# A nanobody on an OmpA-family domain: reading the interface residue by residue

The target is an OmpA family protein from the bacterium Spirosoma, and the chain shown may be one domain of it. Domains of this family are best known for gripping the peptidoglycan cell wall. The binder is a nanobody, and both chains are numbered sequentially from the first residue shown. The structures and the binding changes discussed here all come from a computational model; none of them has been observed in an experiment.

Target sequence: MLIAPKGEPTQLKSIRFAQSKPELLPESQAELDQLLAFMNGNPKAEIELAGHTDNQGNFEENVQLSRLRVEAVKEYLVRNGIAASRVTAKGYGPSRPIASNNHEETRRLNRRVEFTVTKE

Starting nanobody: QVQLVESGGGSVQAGGSLRLSCVASGDIGNIYLMGWFRQAPGKEREGVAALFDDAEYTYYADSVKGRFTVSLDNAKNTVYLQMNSLKPEDTALYYCAALVDISPTGGHDDFYSYWGQGTQVTVSA

In silico complex, binder last:
């Protein structure tokens, strides 16, 4: 069960993508369904999905990849009945790190998807 | 459609300063990223500095941190790049770019990004 205070990012820790691609992997299904249940249980809620990368590679490509990844999550929600106007998908690439990019053990934490409730 | 018009390029001696401007017009309400990219002769285009969510977050390439400042004037829909302590290595064609927060109609792999024509910055030793 997802608990998401308004205005604070909530990580979707089990959503996974194919390496360097926006394609959702099957192990993402349970958390996608939890997000869907959250949206259905809170019918006035609007969210921003935010995609993030570590700092490896080209900045422009990382912004685009992170955006396409969260658009895939939005697409899942919309196909399952969530109005598109309730979901904004943005890619931030490496611009919002939560851990040091200098070591793989911390850098991997920056490779993440979050959602934030923007209206309720 | 979004139109981006850069200005402020020119020639300057090393150690000098320039301020680039990028005015956005058209369907600008959905822009969530505006940023500066550059391409030197024989090099790949690289990101220099960017603003996200009306400047709530900023990005700077390591090569420009502490010397360049990106900023936004919302009233004029203008993004600035203040370039201080310029070095010959900063010589490049500088582009403004924008990314919108809505998916295009049609196929899901369509993607909007908008680019200006570029403004030349030349830094002499």
């Amino acid at each position: 069960m997802l608990i998401a205070p308004k205005g604070e990012p909530t990580q979707l820790k089990s959503i996974r993508f194919a390496q360097s691609k926006p394609e959702l992997l099957p192990e993402s299904q349970a958390e996608l369904d939890q997000l869907l249940a959250f949206m259905n249980g809170n019918p006035k809620a609007e969210i921003e999905l935010a995609g993030h990368t570590d700092n490896q590679g080209n900045f422009e490509e990382n912004v685009q990849l992170s955006r396409l990844r969260v658009e895939a999550v939005k697409e899942y929600l919309v196909r399952n009945g969530i109005a598109a106007s309730r979901v904004t998908a943005k890619g931030y690439g490496p611009s919002r790190p939560i851990a040091s990019n200098n070591h793989e053990e911390t850098r991997r934490l920056n490779r993440r998807v979050e959602f934030t409730v923007t209206k309720e | 459609q979004v139109q981006l018009v850069e200005s402020g390029g020119g020639s300057v001696q090393a150690g000098g300063s320039l301020r680039l401007s990028c005015v956005a017009s058209g369907d600008i309400g959905n822009i969530y990223l505006m940023g500066w990219f550059r391409q030197a002769p024989g090099k790949e285009r690289e990101g220099v500095a960017a603003l996200f969510d009306d400047a709530e977050y900023t990005y700077y390439a390591d090569s420009v941190k502490g010397r360049f400042t990106v900023s936004l004037d919302n009233a004029k829909n203008t993004v600035y790049l203040q370039m201080n302590s310029l070095k010959p290595e900063d010589t490049a064609l500088y582009y403004c770019a924008a990314l919108v927060d809505i998916s295009p109609t049609g196929g899901h792999d369509d993607f909007y990004s908008y680019w200006g024509q570029g403004t030349q910055v030349t830094v002499s030793a």

## The site and the starting contacts

The target offers two neighboring surfaces. One is helical and runs through Phe59, Glu60, Val63, Gln64, Arg67, Glu71 and Glu75, so greasy patches alternate with charge. The other is made of strand and loop: Glu48, Lys90, Gly91, Tyr92, Ser95 and Arg96.

In the starting model, the nanobody's CDR2 covers Phe59 and the strand-and-loop side. There its Asp53 forms a salt bridge with target Lys90 and a hydrogen bond to target Tyr92. CDR3 lies along the helix, and CDR1 sits between the two, with Tyr32 on Lys90 and Gly91 and Leu33 on Val63.

## CDR1 and CDR3 over the helix

The first design carries a single CDR3 mutation, L99F. It is predicted to be beneficial, and it becomes the running best. The original Leu99 only just reaches target Val63, whereas Phe99 rests firmly against it. A larger, aromatic side chain probably buries more of this greasy spot. The backbone of binder Arg45 also picks up a hydrogen bond to target Asn58.

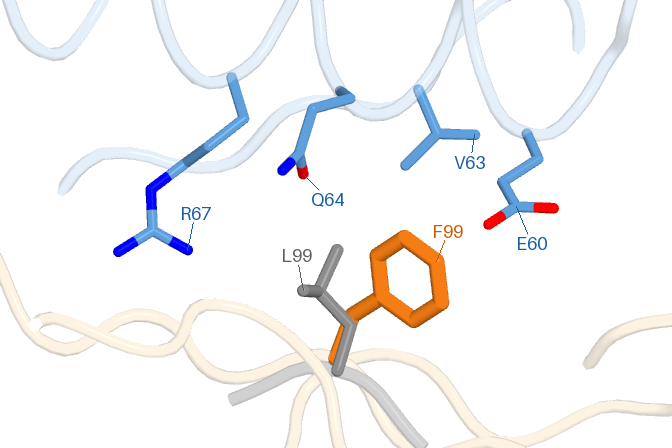
Close-up of L99F, with the old side chain in gray, the new one in orange and target residues Glu60, Val63, Gln64 and Arg67 in blue. Throughout, dashed lines are the polar contacts of just the one model drawn; some don't hold up in repeat predictions, and the text doesn't count them.

Next comes Y32E, in CDR1. The calculation disfavors it strongly, so the running best stays put. Tyr32 lies against target Lys90 and Gly91, and its side chain hydrogen-bonds to the backbone of Gly91. With Glu32 the model finds no placement it trusts, so there are no new contacts to read. The loss of an aromatic ring that both packs and hydrogen-bonds is a likely part of the cost.

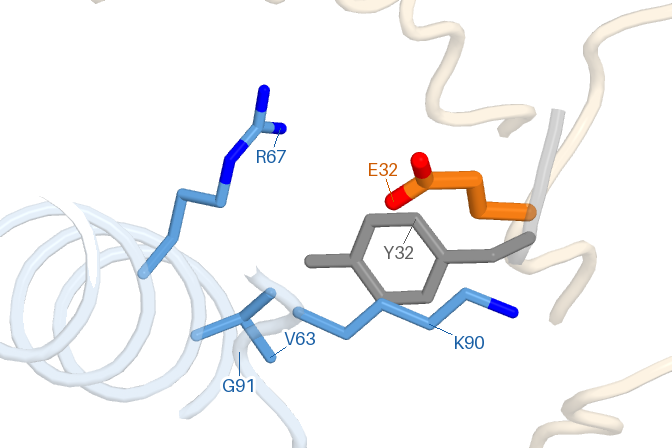
Close-up of Y32E, with target residues Val63, Arg67, Lys90 and Gly91.

The following design pairs L33V in CDR1 with H108R in CDR3. It is predicted to bind more weakly than the running best and is set aside. Leu33 packs against target Val63, and Val33 holds no steady contact, perhaps because it is the shorter side chain. Residue 108 has no steady partner on the target either before or after. Since the two mutations arrive together, the loss cannot be pinned on one of them.

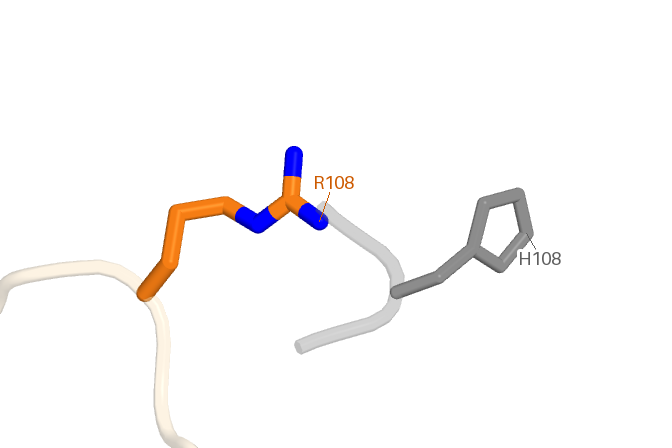
Close-up of H108R, with the old binder laid onto the new pose and no target residue close enough to be drawn.

Now Y32E returns, this time alongside F111L in CDR3. The pair is predicted to be beneficial and becomes the running best. The whole nanobody shifts on the target. Glu32 gives up the Lys90 and Gly91 contacts and ends up at the margin of target Arg67, while Leu111 packs on Arg67 and its backbone hydrogen-bonds to Gln64. In CDR2, Phe52 gains Val63, Tyr57 gains Tyr92 and Tyr59 gains Ser95. Phe99 loses its hold on Val63. The new placement may suit an acid at position 32 because Arg67 carries the opposite charge. Y32E alone fared badly, so its value appears to depend on its surroundings.

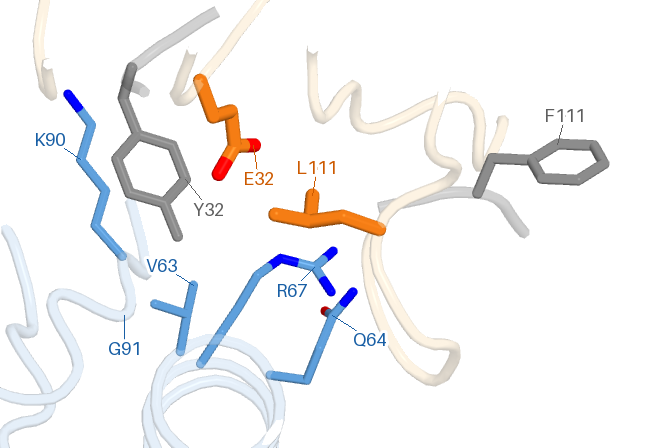
Close-up of Y32E and F111L, with target residues Val63, Gln64, Arg67, Lys90 and Gly91.

## CDR2 on the strand and loop, CDR3 on the helix

The next design joins D53S in CDR2 to F99L and D101F in CDR3. It is predicted to be strongly deleterious, and the running best is unchanged. Asp53 holds its salt bridge with target Lys90 and its hydrogen bond to Tyr92; Phe99 packs on Glu60; Asp101 sits near Glu71, which has the same charge. The model settles on no confident arrangement for the triple change. Serine has no charge to offer Lys90, which may contribute, but the three effects cannot be separated.

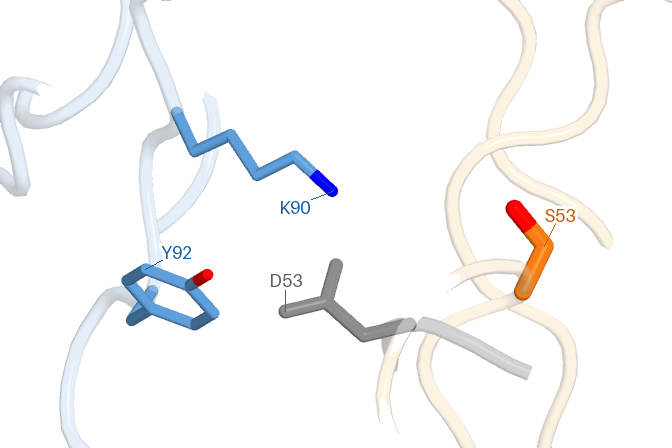
Close-up of D53S, with target residues Lys90 and Tyr92.

Another triple follows: Y57H in CDR2, with H108Q and L111F in CDR3. It is heavily disfavored by the calculation, and nothing is carried forward. In the running best, Tyr57 packs on target Tyr92 and Arg96, His108 on Glu75, and Leu111 on Arg67. No trustworthy pose emerges for the replacements. One possible factor is that histidine is smaller than tyrosine and covers less of the loop, though any of the three could be responsible.

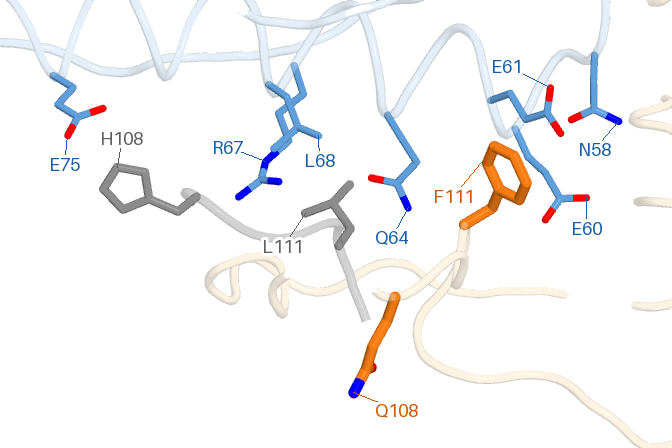
Close-up of L111F and H108Q, with the variant laid onto the earlier design's pose and target residues Asn58, Glu60, Glu61, Gln64, Arg67, Leu68 and Glu75.

G29S, in CDR1, is tested by itself. It is predicted to be neutral, and the running best stays as it is. Neither Gly29 nor Ser29 has a steady contact with the target, which fits the lack of effect.

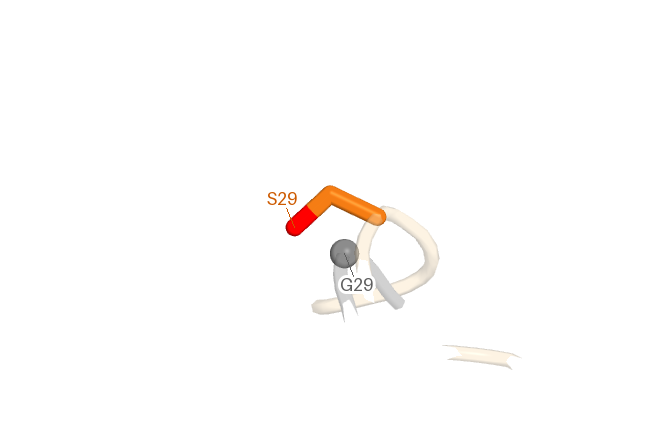
Close-up of G29S, with no target residue close enough to be drawn.

Then Y57W in CDR2 is combined with G107W in CDR3. This design is predicted to bind far more weakly, and it is dropped. Tyr57 covers target Tyr92 and Arg96, while the backbone of Gly107 hydrogen-bonds to Glu71. The model cannot place the double mutant with confidence. Tryptophan is far bulkier than glycine, so crowding at 107 is plausible, but the pairing leaves the cause open.

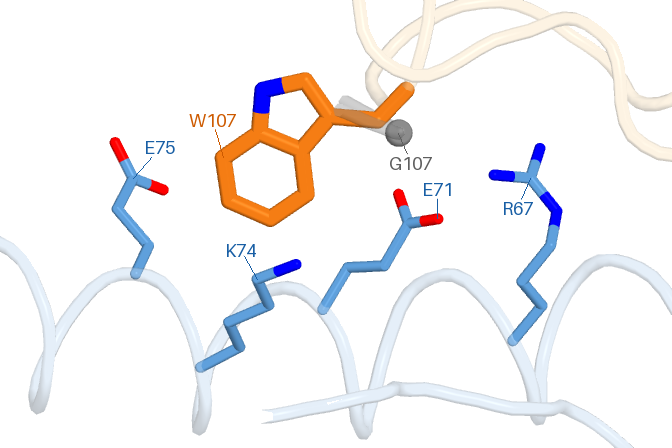
Close-up of G107W, with target residues Arg67, Glu71, Lys74 and Glu75.

D53E in CDR2 comes next, together with L111V in CDR3. The calculation again disfavors the design by a wide margin, and the running best holds. Glu53 keeps the negative charge that Asp53 offers Lys90, but on a longer side chain; Val111 is smaller than the leucine that packs on Arg67. Neither has a reliable pose. Charge alone may not be enough at position 53, a reading clouded by the second mutation.

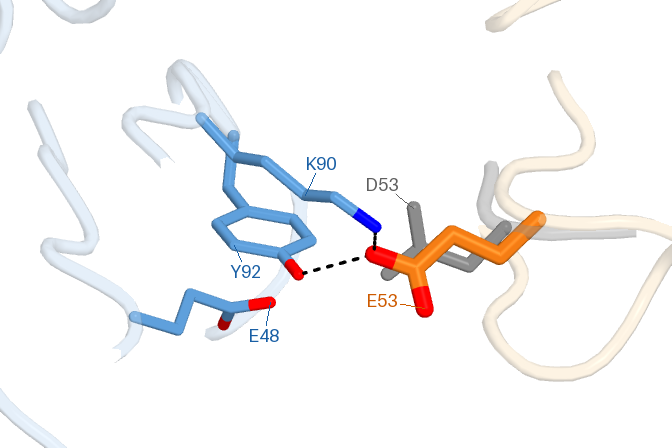
Close-up of D53E, with target residues Glu48, Lys90 and Tyr92.

Two neighbors in CDR3 change together in D110Y and L111S. The prediction is strongly deleterious, so this design goes no further. Asp110 packs on target Gln64, right beside the Leu111 contacts with Gln64 and Arg67. The mutant has no dependable placement. Serine is small and polar, and probably a poor substitute for leucine's greasy bulk, but the tyrosine could matter as well.

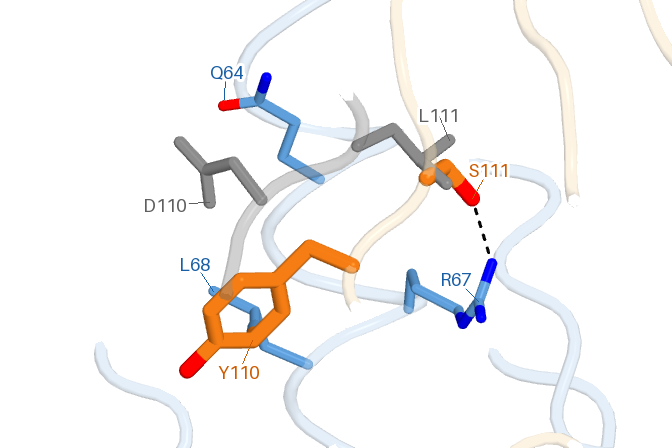
Close-up of D110Y and L111S, with target residues Gln64, Arg67 and Leu68.

The next pair is A50T in CDR2 and G107A in CDR3. It is predicted to bind much more weakly, and the running best remains. Ala50 lies on target Phe59, and the backbone of Gly107 reaches Glu71. The model commits to no pose for the mutant. Threonine is larger and more polar than alanine, which may suit the contact with Phe59 less well; the share due to G107A is unknown.

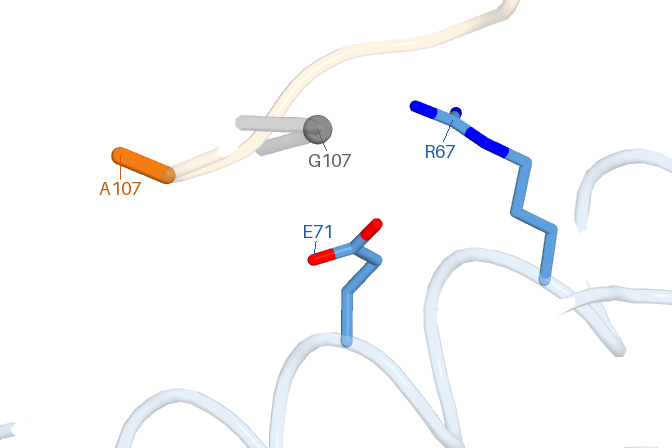
Close-up of G107A, with the variant laid onto the earlier design's pose and target residues Arg67 and Glu71.

L111N stands alone, which makes it informative. It is strongly disfavored by the calculation and is not kept. Asparagine is close to leucine in size but polar, so the predicted loss suggests that position 111 needs a greasy side chain. The model again gives no reliable pose, so the fate of the Gln64 and Arg67 contacts cannot be read.

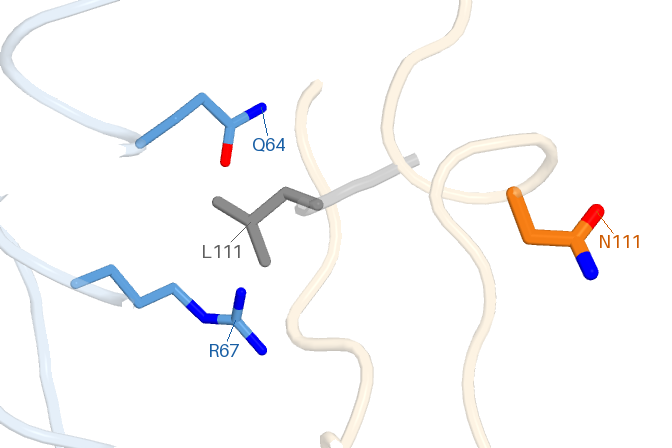
Close-up of L111N, with the variant laid onto the earlier design's pose and target residues Gln64 and Arg67.

## The CDR3 flank and residues behind the contact

Three CDR3 mutations now come together: H108R, D110K and S113I. The design is predicted to bind more tightly and becomes the running best. Lys110 packs on target Gln64 and Leu68, Ile113 gains a contact with Glu60, and Arg108 comes only marginally near Leu68 and Glu71. Elsewhere, Glu32 now forms a salt bridge with Arg67, and Phe99 recovers Val63. The backbone bond from Gly107 to Glu71 disappears, as does the like-charge approach of Asp101 to Glu71. Positive side chains plausibly suit a helix this rich in glutamate, though the three mutations share the credit.

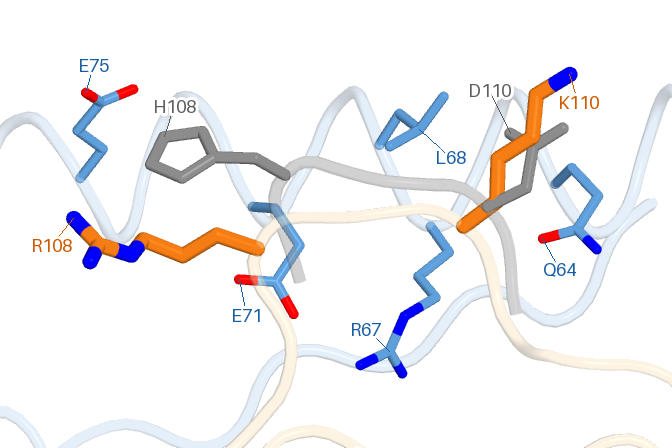
Close-up of H108R and D110K, with target residues Gln64, Arg67, Leu68, Glu71 and Glu75.

M34L in CDR1 and E56R in CDR2 form the next design. It is predicted to be beneficial, and it replaces the running best. Neither position touches the target steadily before or after. Leu33 gains packing on Phe59, but Glu44 and Asp53 also move close to target acids, Glu61 and Glu48. The contacts do not really explain the gain.

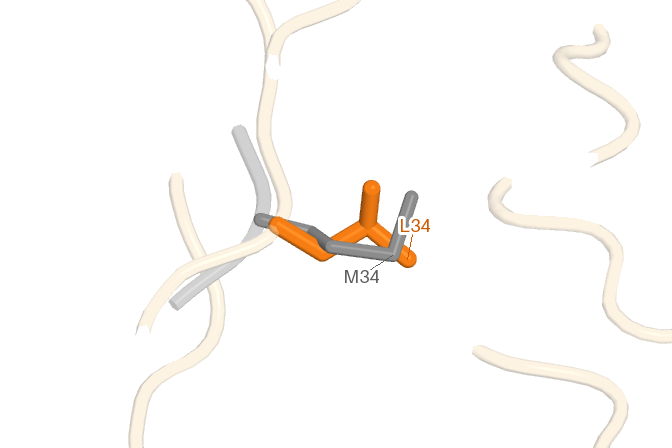
Close-up of M34L, with no target residue close enough to be drawn.

L33V is tried again, now with D109S in CDR3. The pair is predicted to be neutral, and the running best is kept. Val33 loses Phe59 and only grazes Val63, as expected of a smaller side chain, and Asp53 no longer packs on Lys90. Residue 109 stays at the edge of Leu68, with Ser109 also just reaching Arg67. Why these losses cost nothing overall is not clear from the contacts.

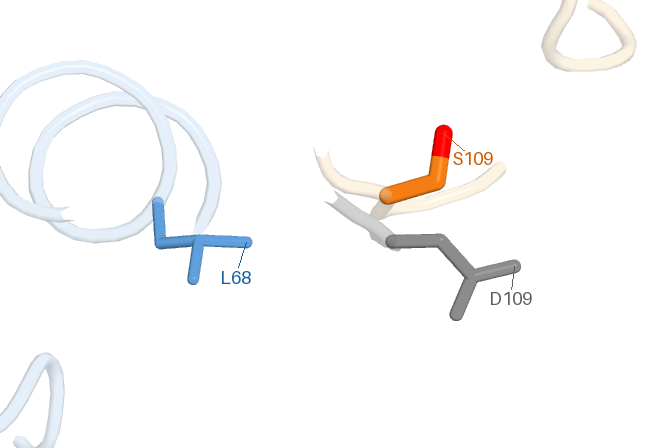
Close-up of D109S, with target residue Leu68.

## The complete interface

The overall best is therefore the design that added M34L and E56R to the earlier gains. It is predicted to bind far more tightly than the starting nanobody, and its modelled interface is confident.

Final nanobody: QVQLVESGGGSVQAGGSLRLSCVASGDIGNIELLGWFRQAPGKEREGVAALFDDARYTYYADSVKGRFTVSLDNAKNTVYLQMNSLKPEDTALYYCAAFVDISPTGGRDKLYIYWGQGTQVTVSA

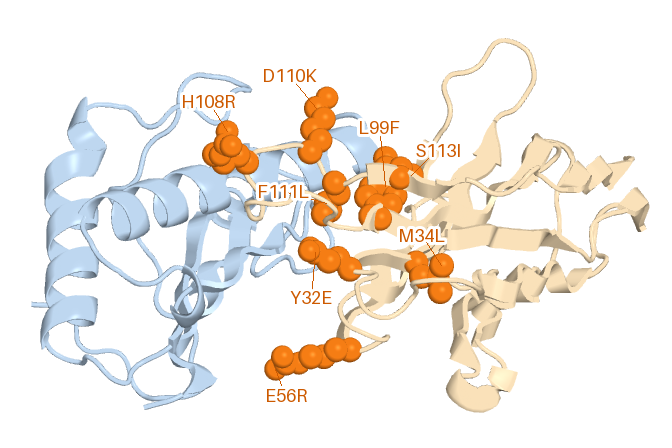
The whole final complex, with the target in pale blue, the binder in pale orange and the side chains that differ from the start as orange spheres.

## What this target wants from a binder

The predictions favor a greasy CDR3 anchor on the helix. Leucine at 111 is the clearest case: asparagine alone is strongly disfavored there, and phenylalanine, valine and serine all appear in failed combinations. At 99, phenylalanine beats leucine in a direct test, reaching toward Val63 and Glu60.

On the strand-and-loop side, they favor keeping Asp53 for Lys90 and Tyr92, and Tyr57 for Tyr92 and Arg96. Every replacement tried at either position sits in a losing design, but always with company, so the evidence is suggestive. The same caution applies to keeping Ala50 against Phe59 and glycine at 107.

Charge should follow the local partner. An acid at 32 can pair with Arg67, but only in the shifted placement; in the original one, tyrosine is preferred. Lysine at 110 and isoleucine at 113 suit the helix as part of a winning set. Position 33 tolerates valine in one setting and perhaps not in another.

What to avoid, on these predictions, is a polar residue at 111 and, more tentatively, any change to Asp53 or bulk at 107.